Researcher: The target is a pectinesterase inhibitor domain-containing protein from the IRL clade.

Target sequence: MAASTYLSLSFVKMVAIEKTTKAQEYVKQMMNQYPSSQPIKLCATEKYDTLINQLKGVLIEDPDIIDMKAKYAADALDECETALAGEKIVNVSSIYTLNNNMMLLADIVRITASNI

Starting minibinder: MSYRELLIEALKKAGVSEEIVEEVDRELRKGFNEARLILLIAVVLSALFGDDDVDFEDEDDPFEEVAKKLVEEAKSNPELKKVFEEFFEEIKKQ

All structures and outcomes here are computed predictions, untested by experiment.

Binder loop residue D61 grazes target S4. Does D61→E gain or lose affinity?

Modeller: It loses predicted affinity, so the starting design remains the parent sequence. The mutant cannot be placed reliably on the target, and so marginal a contact doesn't explain why.

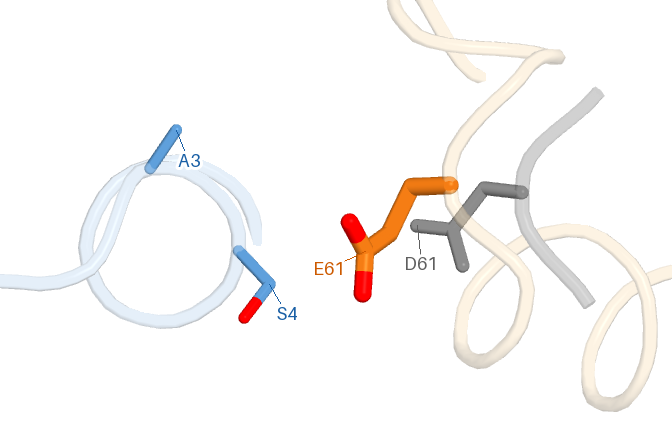
D61→E near target A3 and S4, with the old side chain gray, the new one orange and target residues blue. The close-ups each come from a single predicted structure, whose polar contacts are dashed; some don't hold up in repeat predictions, and the text doesn't count them.

Researcher: A47, in binder helix 3, rests against target F11. Does A47→V weaken or strengthen the grip?

Modeller: It greatly weakens the predicted grip, leaving no dependable bound arrangement. Valine branches close to the backbone, which may fit poorly at this helical position.

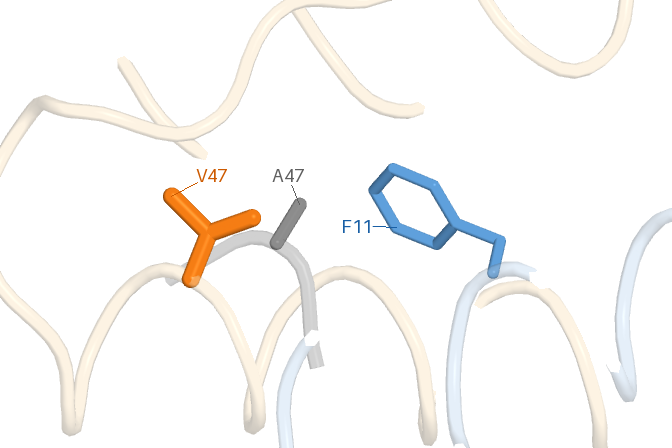
A47→V beside target F11.

Researcher: In binder helix 5, F88 contacts target L104, D107, I108 and I111, while K92 touches target I111 and forms a salt bridge with D107. I only want better binders. Does F88→V with K92→Q qualify?

Modeller: It doesn't; predicted binding drops sharply, and no clear complex emerges. Losing aromatic bulk or the charge pair could each be responsible.

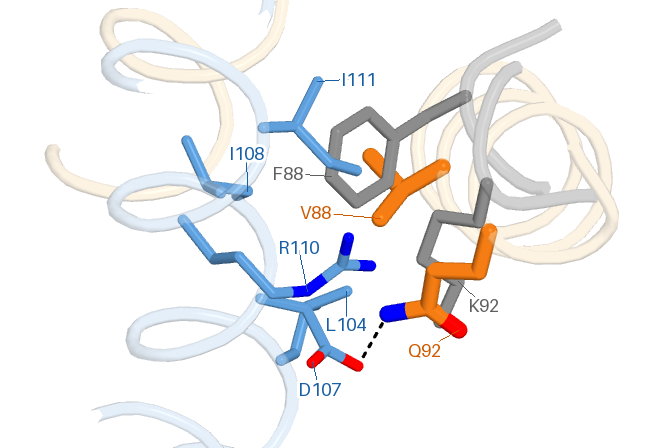
F88→V and K92→Q with target L104, D107, I108, R110 and I111.

Researcher: True or false: F88→M alone, replacing the ring on that same patch, changes binding very little.

Modeller: False; modelled binding deteriorates badly, with no reliable placement even though binder K92 remains. Flexible methionine probably cannot replace the ring's broad, rigid surface.

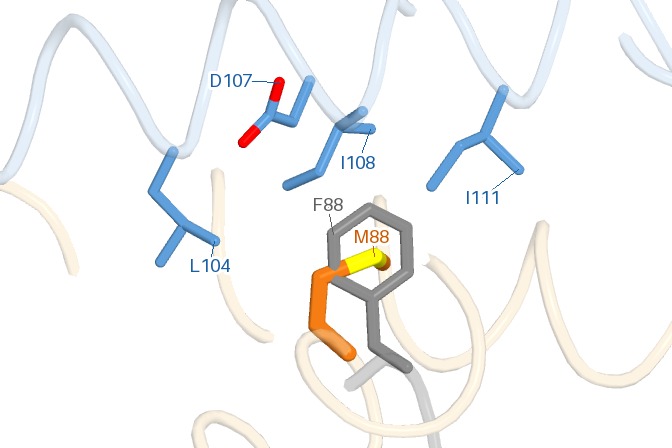
F88→M with target L104, D107, I108 and I111.

Researcher: Binder loop residue F49 lies against target N101, L104 and L105, and its backbone hydrogen-bonds to target K19. Does F49→E gain or lose affinity?

Modeller: It loses a great deal of predicted affinity, and its position on the target becomes uncertain. Burying a charge beside two leucines is probably costly.

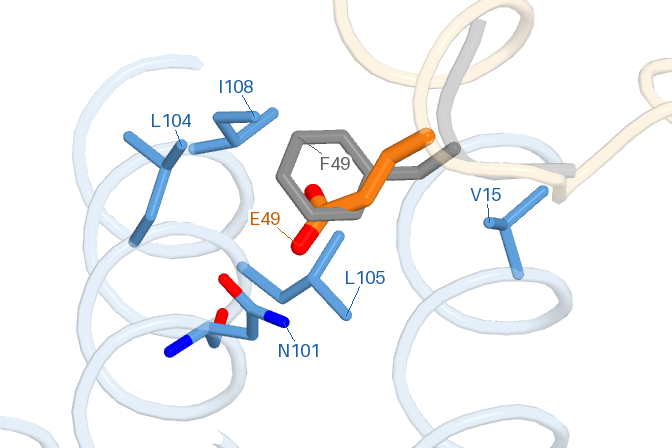
F49→E, overlaid on the parent's pose, with target V15, N101, L104, L105 and I108.

Researcher: L39, in binder helix 3, contacts target I116. Does L39→H weaken or strengthen the grip?

Modeller: It greatly strengthens the predicted grip, and this mutant becomes the parent sequence. H39 nestles against target T5, S8 and T112 and hydrogen-bonds to the backbone of T112 and N115. Its polar ring likely suits this site because it makes bonds that leucine's side chain cannot. Elsewhere, binder V54 picks up target V15, while binder F49 loses its bond to target K19.

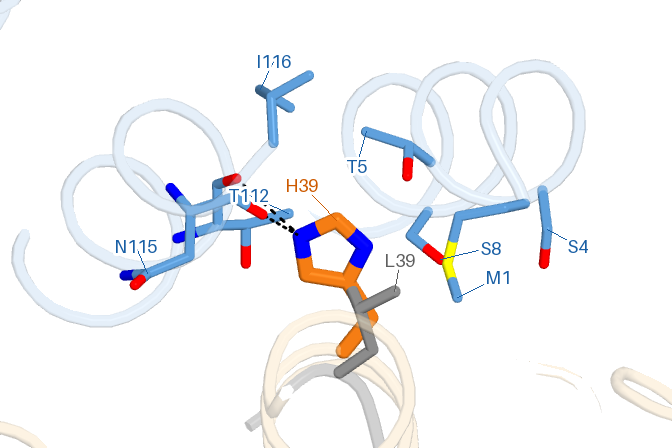
L39→H with target T5, S8, T112, N115 and I116.

Researcher: A42, in binder helix 3, only brushes target V12, I108 and T112. Does A42→L qualify as an improvement?

Modeller: It doesn't; predicted binding falls steeply, with no trustworthy complex. The gap probably has room for a methyl group but not for leucine.

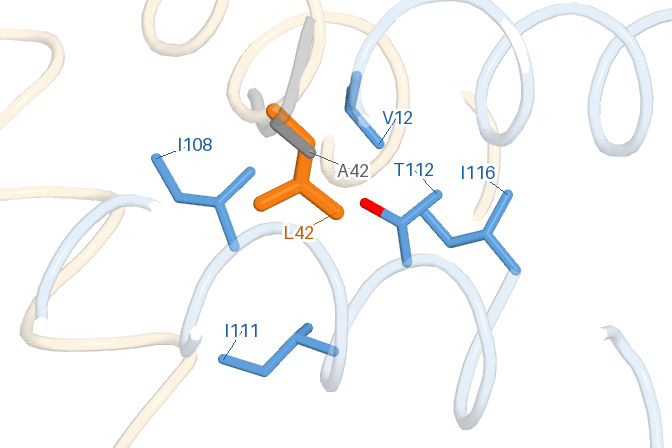
A42→L among target V12, I108, I111, T112 and I116.

Researcher: Binder H39 holds that polar site, and loop residue V54 touches target F11 and V15. True or false: H39→L with V54→I changes little.

Modeller: False; computed binding deteriorates severely. L39 keeps only target T5, and I54 only target F11. Given the earlier single mutation at 39, the lost hydrogen bonds are a likely cause, though I54 may contribute.

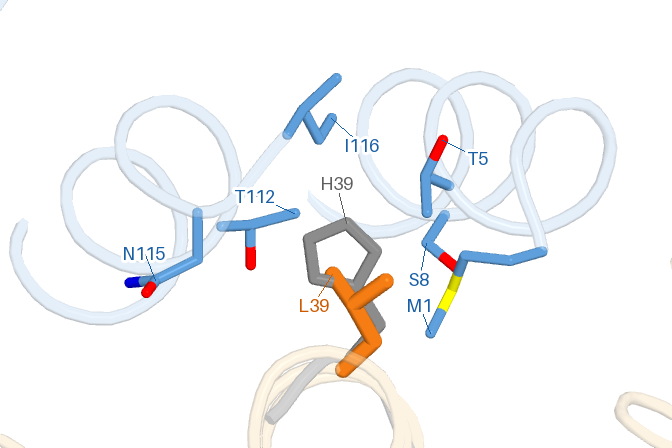
H39→L with target T5, S8, T112, N115 and I116.

Researcher: Binder V54 contacts target F11 and V15, loop residue E59 grazes target L7, and F88 covers the patch around target I108. Does combining V54→F, E59→A and F88→L gain or lose affinity?

Modeller: It loses much of its predicted affinity and has no well-defined docking. Removing the ring at 88 is a plausible cause, but the mutations' effects can't be separated.

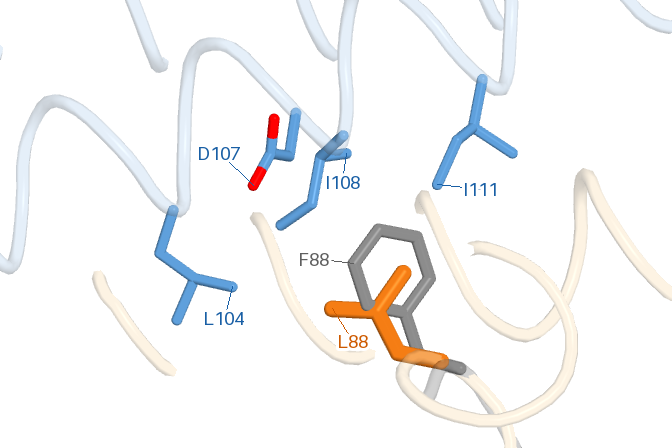
F88→L with target L104, D107, I108 and I111.

Researcher: Binder S46, in helix 3, touches target V12, while binder L6 in helix 1 and D58 in a loop make no lasting contact. Do L6→K, S46→A and D58→Y together weaken or strengthen the grip?

Modeller: They strengthen the modelled grip, and all three enter the parent sequence. A46 meets target V12 and V15, and binder F49 regains its backbone bond to target K19. Neither K6 nor Y58 engages the target steadily. Alanine plausibly suits both the helix and the nonpolar valines, but its share of the gain is unknown.

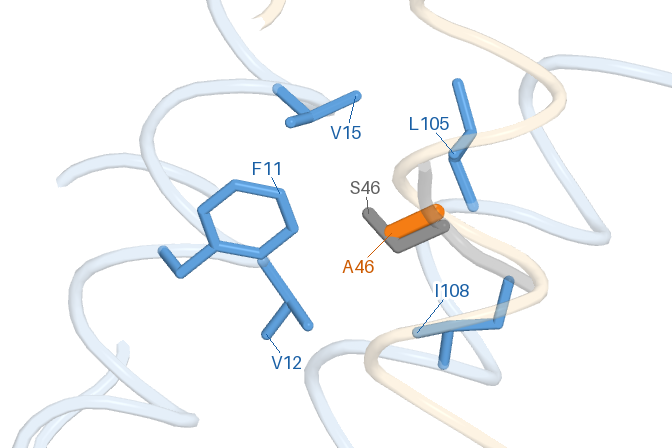
S46→A with target F11, V12, V15, L105 and I108.

Researcher: In this parent, binder A42 still skims target V12, I108 and T112. Does A42→L count as an improvement here?

Modeller: It doesn't; expected binding again plunges, without a credible bound structure. That supports the idea that space here is tight.

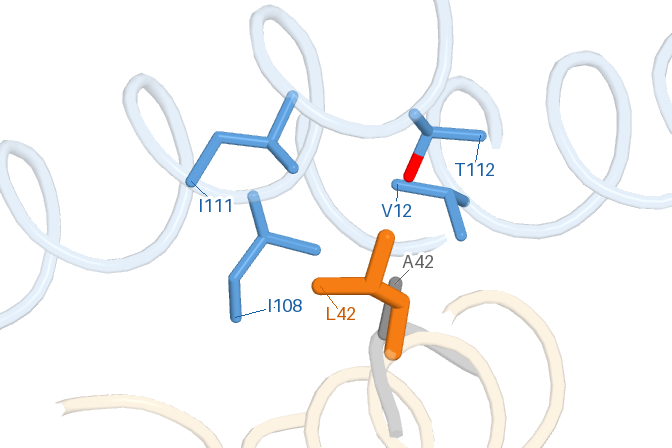
A42→L among target V12, I108, I111 and T112.

Researcher: E64, in binder helix 4, hardly reaches target L7. True or false: E64→F makes little difference.

Modeller: False; predicted binding improves, and F64 joins the parent sequence. Its ring lies against target L7 and F11, a hydrophobic surface likely to prefer it to a carboxylate. Binder N33 also bonds to the backbone of target I116, binder A35 contacts that same residue, and binder I91 meets target I111.

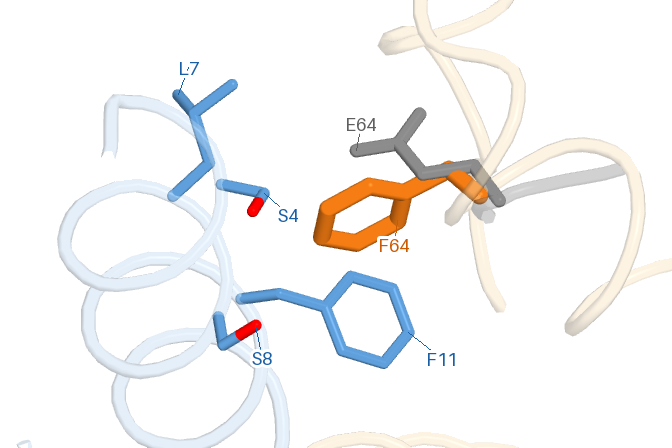
E64→F with target S4, L7, S8 and F11.

Researcher: Binder F88 still covers target L104, D107, I108 and I111, and binder K92 pairs with D107 and touches I111. Does F88→Y with K92→R gain or lose affinity?

Modeller: It loses predicted affinity. Y88 adds hydrogen bonds to target D107 and the I108 backbone, and R92 keeps the salt bridge, but binder positions 91 and 92 both lose their packing against target I111. The new bonds may not repay that loss and the cost of burying a hydroxyl.

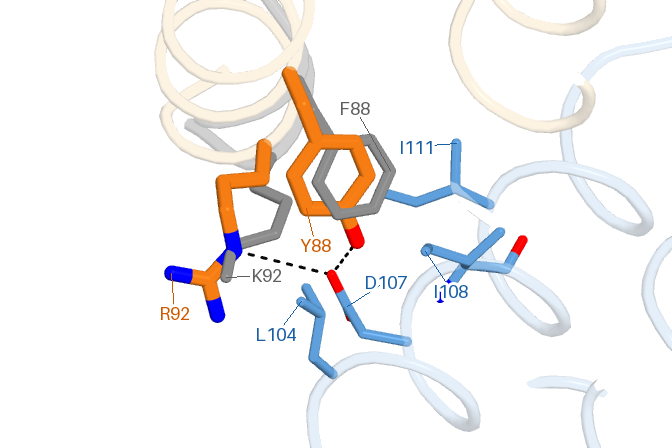
F88→Y and K92→R with target L104, D107, I108 and I111.

Researcher: Binder H39 bonds to the backbone of target T112 and N115, and both Y58 and F64 now rest on target L7 and F11. Do H39→L, Y58→D and F64→E weaken or strengthen the grip?

Modeller: They weaken the predicted grip drastically. L39 retains only target T112, D58 disengages, and E64 just grazes target S4. Binder N33 and A35 let go of target I116, and binder A46 of target V15. A new salt bridge from binder D51 to target K19 apparently cannot compensate.

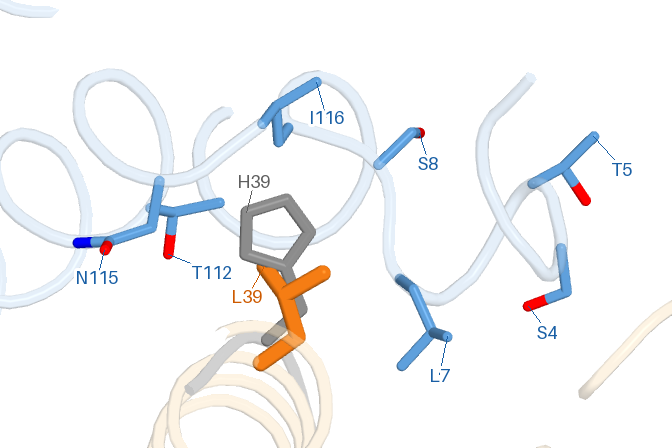
H39→L with target T5, S8, T112, N115 and I116.

Researcher: Binder F49 contacts target N101, L104 and L105, and its loop neighbour G50 brushes target V15 and K19. Does F49→V with G50→V qualify as an improvement?

Modeller: It qualifies; predicted binding goes up, and both enter the parent sequence. V49 keeps those contacts and makes a backbone bond to target K19, while V50 meets target N101. Binder L45 and A46 reach target I108, and the A46 backbone also bonds to K19. Binder N33, A46 and A47 lose contacts with target I116, V15 and F11, respectively. The segment may settle into a better fit, though neither mutation can be credited alone.

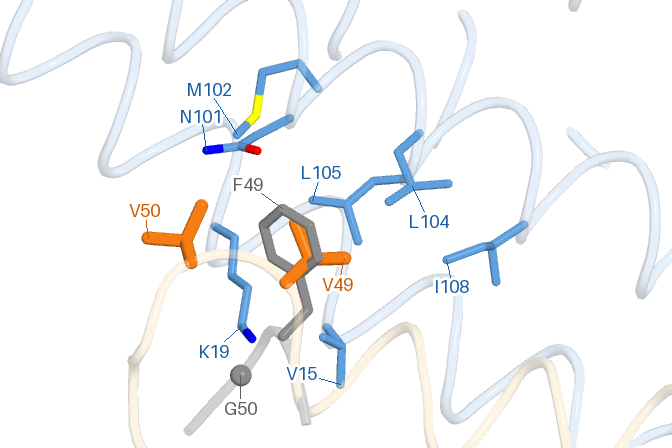
F49→V and G50→V with target V15, K19, N101, L104, L105 and I108.

Researcher: In binder helix 3, R36 hydrogen-bonds to target S4, and the A47 backbone to target K19. True or false: R36→N with A47→P changes binding very little.

Modeller: True; predicted binding is about the same, so the parent sequence stays. N36 only grazes target M1, while P47 keeps the K19 bond and touches target F11. Nearby contacts shift both ways: target F11, for example, gains binder Y58 but loses binder V54. The gains and losses may cancel.

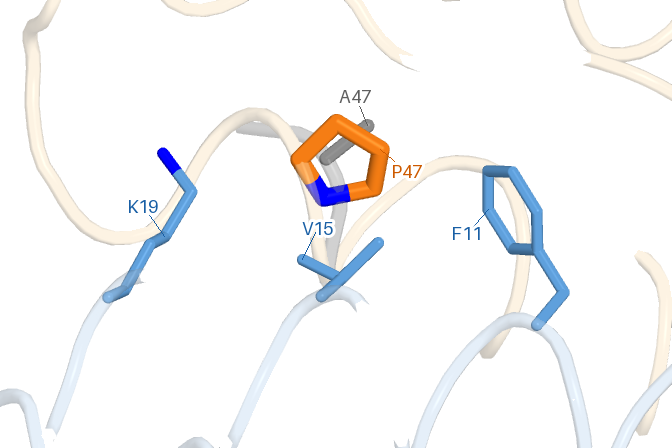
A47→P with target F11, V15 and K19.

Researcher: Which design is best overall?

Modeller: The one carrying L6→K, L39→H, S46→A, F49→V, G50→V, D58→Y and E64→F. It is predicted to bind far better than the start, with a confidently modelled interface.

Final sequence: MSYREKLIEALKKAGVSEEIVEEVDRELRKGFNEARLIHLIAVVLAALVVDDDVDFEYEDDPFFEVAKKLVEEAKSNPELKKVFEEFFEEIKKQ

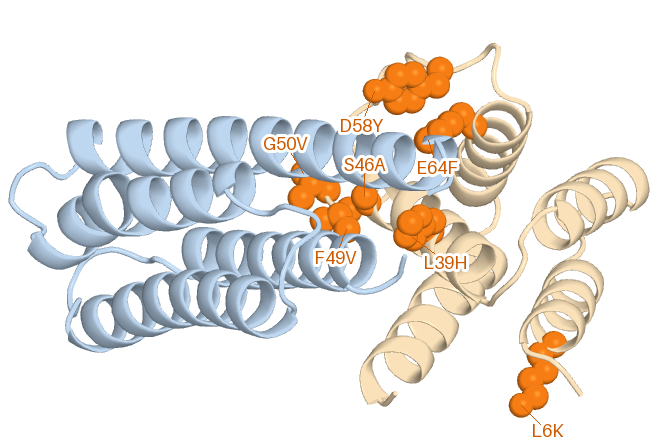
The final complex, with the target pale blue, the binder pale orange and side chains that differ from the start as orange spheres.

Researcher: What does this target want from a binder?

Modeller: The predictions favor histidine at binder position 39, bonding to target S8 and the backbone of T112 and N115. They favor phenylalanine at 88 over target L104, I108 and I111, with lysine at 92 pairing with target D107, and another phenylalanine at 64 against target L7 and F11. Small alanine suits position 42. Alanine at 46 and valines at 49 and 50 also fit, beside backbone bonds to target K19, though their support comes from combined mutations.

The predictions argue against leucine at 39 or 42, valine at 47, and glutamate at 49 or 61. They also favor leaving binder F88 alone, since every mutant that replaces it fares worse, even one that adds hydrogen bonds.